User: The target is the bacterial enamine deaminase RidA: MIERKNPPNLAPPVGRYHHLTVIPAGSDILAIAGQVGLDEKGHLPDTVEEQLANAFANVTRILASEGLDHRAVFKINMWLTKPVSRERYVEIWRGFHHDEPPASMFAYVAALISPDYFVEVEAWAARPAKATLPA

The starting minibinder is: HRRHSPEDREEFEAFLDRIVRRLRRVAEELERQGIPADEQAELFEQALRAEARFQFELVSLEDALFFIEDAFENFLEQNPELREAAERLDAQ

Structure prediction before any mutation:
């Protein structure tokens, strides 16, 4: 499955992530559109923490629609426009990756497409390819 | 930038130093067992100090201390030999 590794020529991660993820040759790759903090009923909470939790919940729902979970994720990108509590961030992030973190990045940015969106999370996943049927 | 009192800055540095001393004891224990640990521990220490001090200038004292503790816990979780050594030292 996905290999999670830290090359010895770099300092170990200072944070809950891996420096590198490697996917097996021939894997299907899933590109998951950026998820904002809307809940499943289309409501947008007014805190960055609730929006972040919802964004990861949306990623989890998309993975589940393909029969996958966090173990299939090899890359997470997080863009925020507002500061998040460090403790709440780590709780939400660990709740998503279940202590199997992928490669990731986290950045504070000036804006997302709407001023009400405080968060956008992009995920990339991989799974074993299905066997090709004979023609 | 976050403005911190001299008391908060002292508490931050003391906590960071305490975590680094624990890291060094864990690495030293593994080295005594013939398991190489010093190079990775030194690289982690350098990165931890730099990132923690950077975070301290941006966030509350509480968030900075949480960052240090969580980063060290993750380092142990990703390196089971270090975690085992830390547990043995705690039992002494």
């Amino acid at each position: 499955m996905i290999e999670r590794k830290n090359p010895p020529n770099l300092a170990p991660p200072v944070g809950r992530y891996h420096h590198l993820t490697v996917i097996p040759a021939g894997s299907d790759i899933l590109a998951i559109a950026g998820q904002v903090g809307l809940d499943e009923k289309g409501h947008l909470p007014d805190t960055v923490e609730e929006q972040l939790a919802n964004a990861f919940a949306n990623v989890t729902r998309i993975l589940a629609s393909e029969g996958l979970d966090h173990r299939a994720v090899f890359k997470i990108n997080m863009w925020l426009t507002k500061p998040v509590s460090r403790e709440r961030y780590v709780e939400i992030w660990r709740g998503f990756h279940h202590d199997e973190p992928p490669a990731s990045m986290f950045a504070y940015v000036a804006a997302l497409i709407s001023p009400d969106y405080f968060v956008e999370v992009e995920a990339w996943a991989a799974r074993p390819a299905k066997a090709t049927l004979p023609a | 930038h976050r403005r911190h009192s001299p008391e908060d800055r002292e508490e931050f540095e003391a906590f960071l130093d305490r975590i680094v001393r624990r890291l060094r004891r864990v690495a030293e224990e593994l080295e005594r067992q013939g398991i190489p640990a010093d190079e990775q521990a030194e690289l982690f220490e350098q990165a931890l100090r730099a990132e923690a001090r950077f975070q301290f200038e941006l966030v509350s004292l509480e968030d900075a201390l949480f960052f240090i503790e969580d980063a060290f816990e993750n380092f142990l979780e990703q390196n089971p030999e270090l975690r085992e050594a830390a547990e043995r030292l705690d039992a002494q």

Where do they meet?

Expert: Binder helices 2 and 3 cover a target loop running from A11 to H18, and helix 3 also meets the target helix bearing R86, E87 and V90. All structures and binding outcomes here are predicted, not measured.

User: With the starting binder as the reference, what does E73Q do?

Expert: E73, in helix 3, only grazes target R16. Predicted affinity is essentially unchanged. Glutamine grazes it too, so this charge seems to matter little.

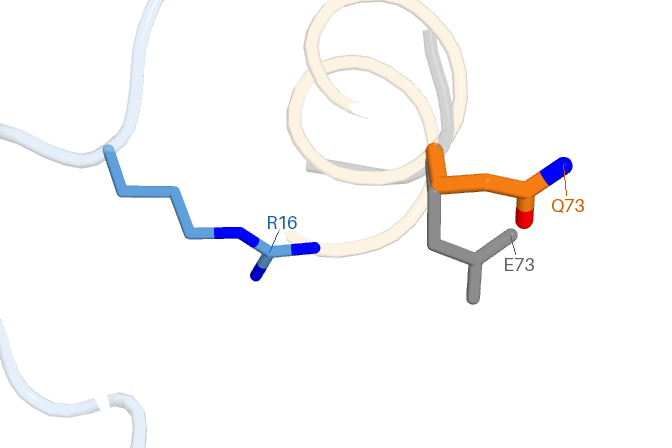
E73Q beside target R16, with the old side chain gray, the new one orange and the target blue. These views use one predicted model apiece and draw its polar contacts as dashes; the description keeps to bonds found in a majority of the models.

User: What about A47F, F66K, F67Q and D70W?

Expert: A47 brushes target A11 and V14, F66 rests on target R86, E87 and V90, and F67 meets target V14 and R86. D70 touches target V90 and forms a salt bridge with target R16. Predicted affinity decreases sharply. No reliable pose emerges, perhaps because two aromatic contacts and a charge pair go at once.

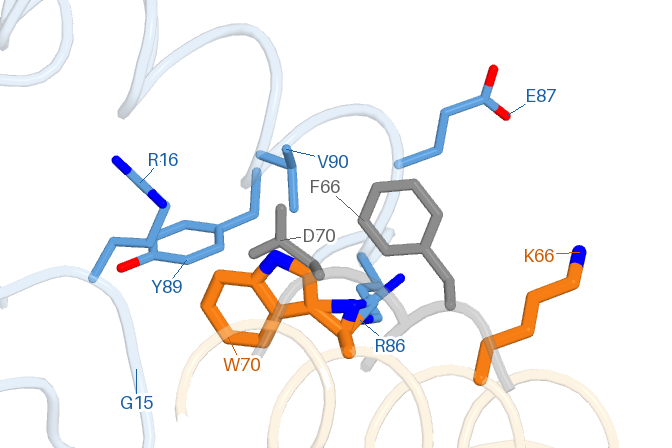
D70W and F66K near target R16, R86, E87 and V90.

User: And F44L, E69D, N74A and R83L?

Expert: F44 lies against target P12 and V14, while N74 touches target R16 and hydrogen-bonds to the target G15 backbone. Binder E69 and R83 have no lasting contacts. This variant is expected to reduce affinity greatly. Its placement is uncertain, and no single change can be blamed.

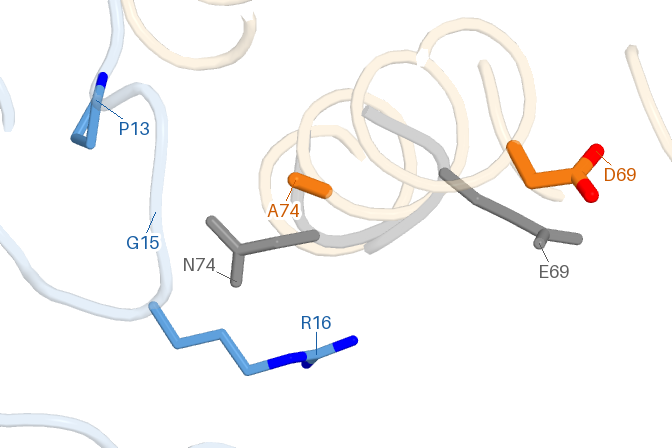
N74A and E69D, overlaid on the reference pose, with target P13, G15 and R16.

User: What does N74A do alone?

Expert: It replaces that same helix 3 asparagine beside target G15 and R16. Predicted affinity increases, making this the reference. Alanine still touches target R16, but the hydrogen bond goes, as does binder F67's contact with target R86. The contacts don't explain the gain, though alanine's preference for helices may contribute.

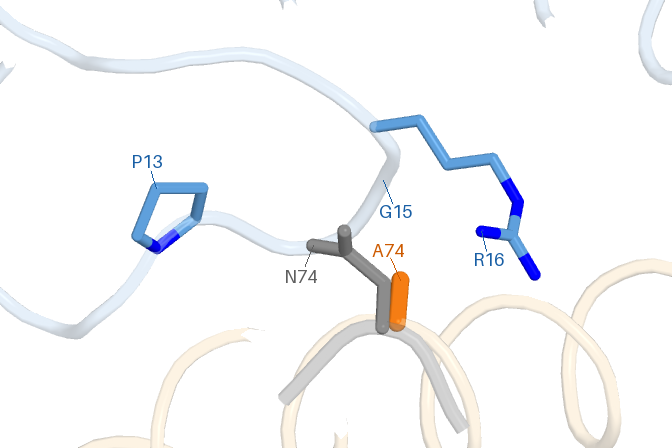
N74A beside target P13, G15 and R16.

User: How about L43F, F44Y, D70P and E73F?

Expert: L43 contacts target A11, F44 covers target P12 and V14, D70 engages target R16 and V90, and E73 skims target R16. There is a large decrease in predicted affinity, with no dependable pose. Proline removes a salt bridge and may distort helix 3, but its effect isn't isolated.

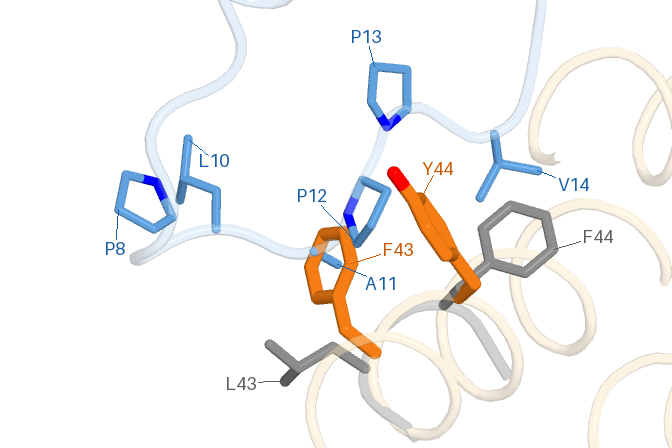
L43F and F44Y, overlaid on the reference pose, near target A11, P12 and V14.

User: What happens with E51D, F66Y, A74K and Q78M?

Expert: E51 touches target V14, F66 the target helix, and A74 target R16. Q78 rests on target H18 and hydrogen-bonds to target N6 and the target Y17 backbone. Predicted affinity falls steeply, and the binder cannot be placed reliably. Possibly lysine repels target R16, or the glutamine's hydrogen bonds are missed.

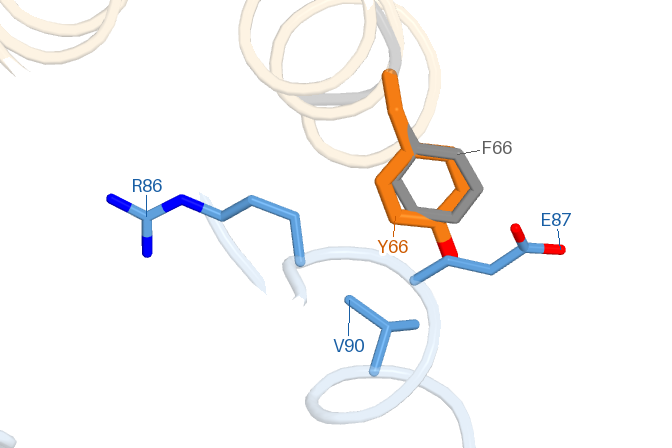
F66Y, overlaid on the reference pose, with target R86, E87 and V90.

User: And Q40S, D70P, E73Q and A74S?

Expert: Q40 sits against target P12. The other three border target R16, with D70 also reaching target V90. The set is expected to reduce affinity substantially. The binding mode is unresolved, and proline within a helix is again a plausible cause.

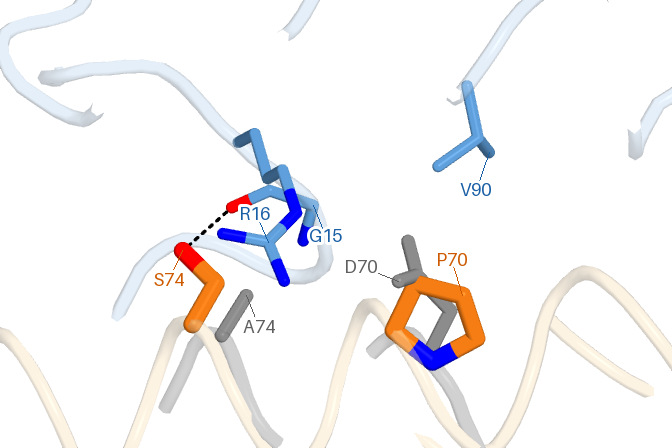
D70P and A74S with target G15, R16 and V90.

User: What about F44Y, L48I, D63E and F75I?

Expert: F44 and F75 both meet target P12, F44 and more faintly L48 touch target V14, and D63 leans on target R86. Predicted affinity decreases greatly, leaving no trustworthy pose. The fit around the target loop may depend on exact side-chain shapes.

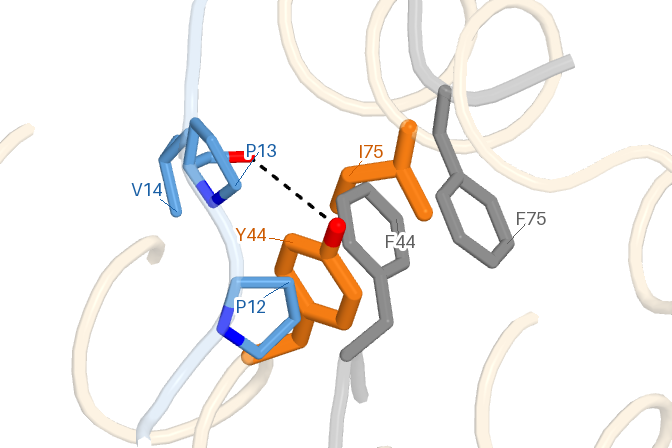
F44Y and F75I with target P12, P13 and V14.

User: What does E62K do?

Expert: E62, in helix 3, has no persistent target contact. Predicted affinity stays about level, so the reference stands. Lysine just reaches target E87, probably too loosely for the opposite charges to help.

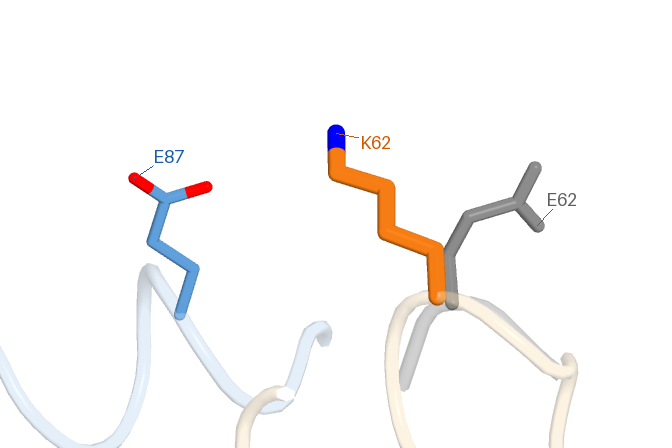
E62K beside target E87.

User: And Q40T?

Expert: Q40, in helix 2, rests on target P12. Little difference in affinity is expected, and the change isn't kept. Threonine only brushes that proline, suggesting that close contact here is dispensable.

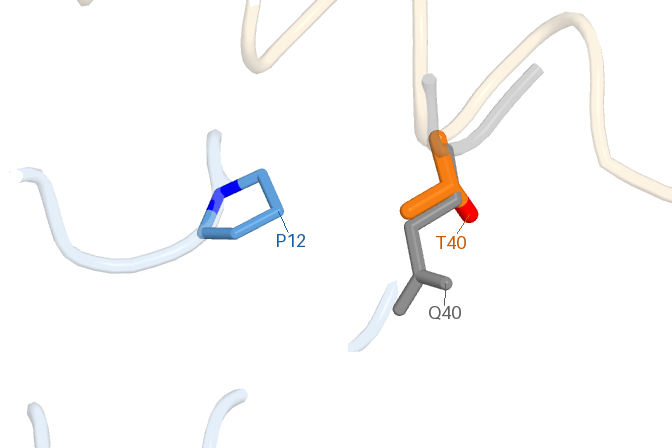
Q40T beside target P12.

User: What if Q40T comes with Q55E, V59L and E69D?

Expert: Q40 touches target P12, Q55 hydrogen-bonds to target R86, loop residue V59 grazes that arginine, and E69 has no stable partner. Together they are expected to enhance affinity, and this variant becomes the reference.

E55 now forms a salt bridge with target R86, L59 settles against it, and binder D63 gains a hydrogen bond to its backbone. Binder L58 also reaches target Y108. T40 lies on target P12, while D69 remains unengaged. A closer fit around the arginine is the likely benefit, though no one change can take the credit.

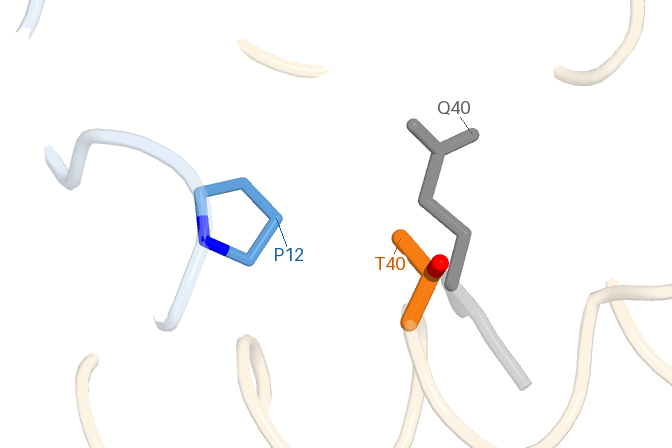
Q40T in the combined variant, beside target P12.

User: What does F66D do?

Expert: F66, in helix 3, lies across target R86, E87 and V90. Predicted affinity drops sharply. Aspartate holds none of these contacts, and binder T40, L58 and L59 lose target P12, Y108 and R86 respectively, although binder F67 regains target R86. The ring probably anchors the wider interface, whereas a short acid covers little surface and may repel target E87.

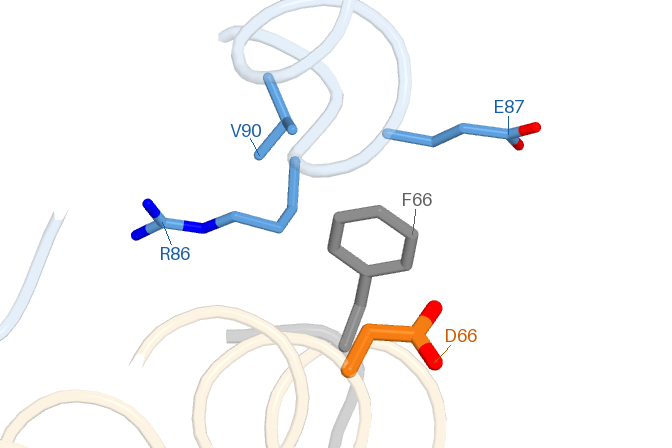
F66D with target R86, E87 and V90.

User: How about L43W, L59V, D63L and D70Y?

Expert: L43 meets target A11, L59 and D63 hold target R86, and D70 engages target R16 and V90. A large reduction in affinity is expected. No pose is convincing, possibly because both target arginines lose an acidic neighbour.

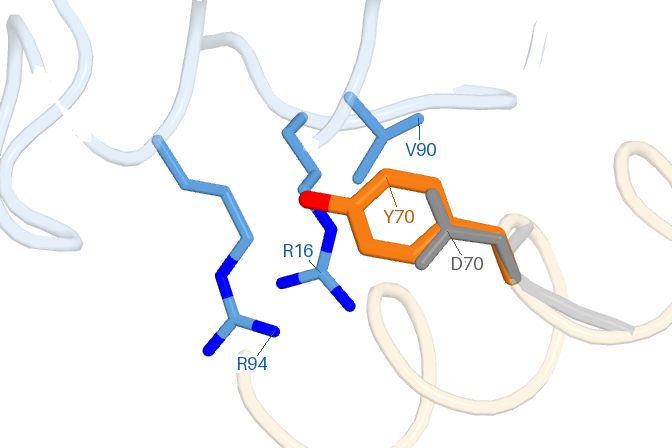
D70Y, overlaid on the reference pose, with target R16, V90 and R94.

User: And A71R, E73N, E77K and Q78H?

Expert: A71 sits on target V14, and E73 grazes target R16. E77 pairs with that arginine but lies near the like-charged target D99, and Q78 meets target N6, Y17 and H18. Predicted affinity is far lower, with no clear placement. Arginine may crowd the alanine's site, and lysine may repel target R16.

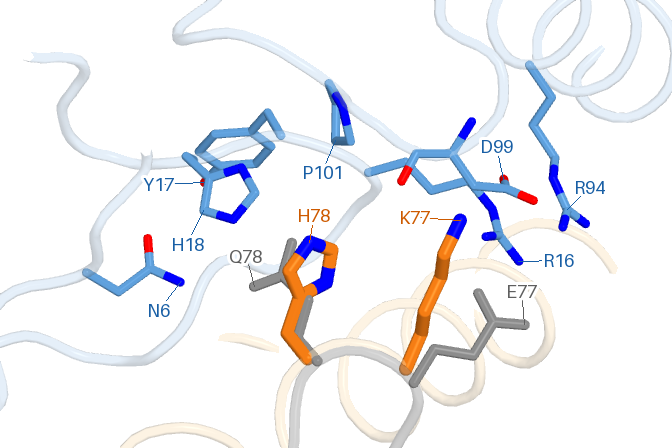
Q78H and E77K, overlaid on the reference pose, near target N6, R16, H18 and D99.

User: What about I19T, D38A, L43R and E55Q?

Expert: Binder I19 and D38 lack steady contacts, L43 touches target A11, and E55 pairs with target R86. Predicted affinity decreases. R43 hydrogen-bonds to the backbone of target P8 and N9 and rests on target N9 and A11. However, Q55 offers a hydrogen bond in place of the salt bridge, and binder T40 and L58 lose target P12 and Y108. The missing charge pair may be responsible.

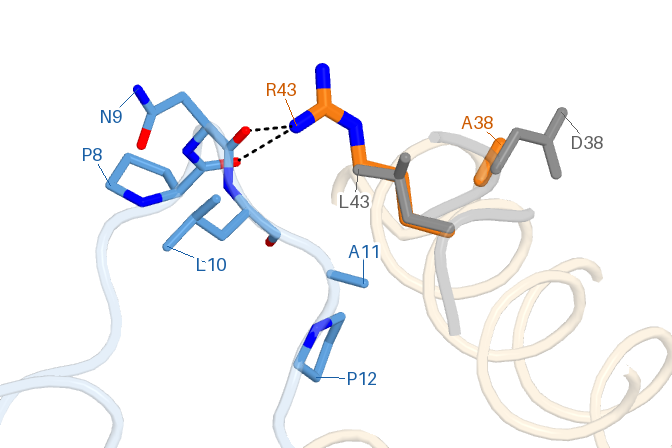
L43R and D38A near target P8, N9, A11 and P12.

User: And I19T, Q33E, L43R and E51Q?

Expert: I19 and Q33, in helix 1, have no regular target partners. L43 meets target A11, and E51 target V14. Predicted affinity hardly moves, so the reference stays. R43 again bonds to the backbone of target P8 and N9, Q51 keeps target V14, and binder T40 loses target P12. Since I19T and L43R are tolerated here, the previous decrease more likely involves E55Q or D38A.

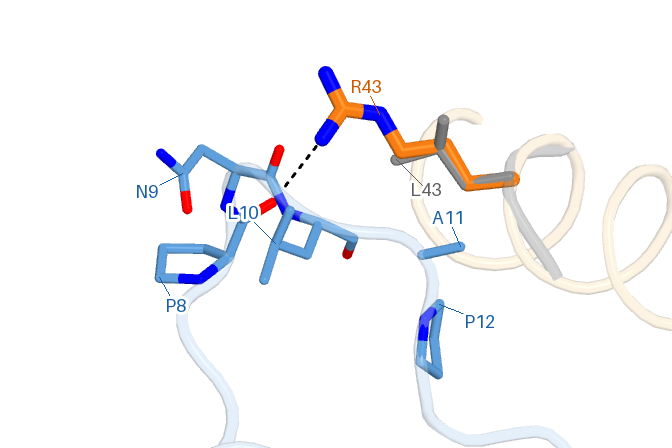
L43R near target P8, N9, A11 and P12.

User: Which design comes out best?

Expert: The one carrying N74A, Q40T, Q55E, V59L and E69D. Its interface is confidently modelled, and its predicted affinity is far above that of the start. Its sequence is: HRRHSPEDREEFEAFLDRIVRRLRRVAEELERQGIPADETAELFEQALRAEARFEFELLSLEDALFFIDDAFEAFLEQNPELREAAERLDAQ

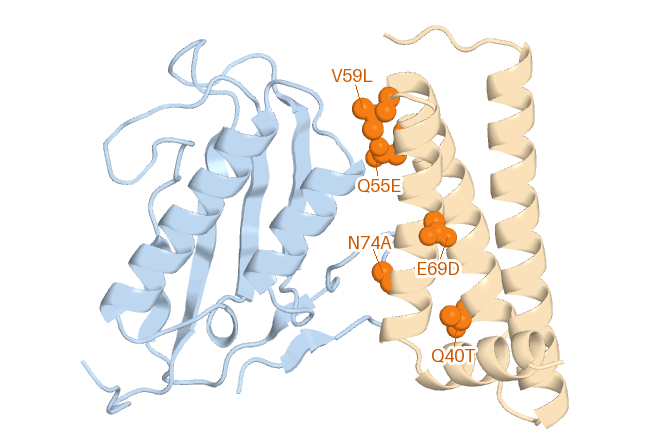
The final complex, with the target pale blue, the binder pale orange and the changed side chains as orange spheres.

User: What does this target want from a binder?

Expert: The predictions favor phenylalanine at binder position 66 against the target helix, and alanine over asparagine at 74 beside target R16. Single changes support both.

Combined changes and modelled contacts suggest the rest. Target R86 suits acids at binder positions 55 and 63 with leucine at 59, and target R16 suits acids at 70 and 77. Target P12 and V14 suit nonpolar cover from binder F44, F67, F75 and the small A71, while binder Q78 supplies hydrogen bonds.

The predictions disfavor aspartate at 66 and, less certainly, proline in helix 3, positive charges near target R16, and removing the acids that form salt bridges with either arginine.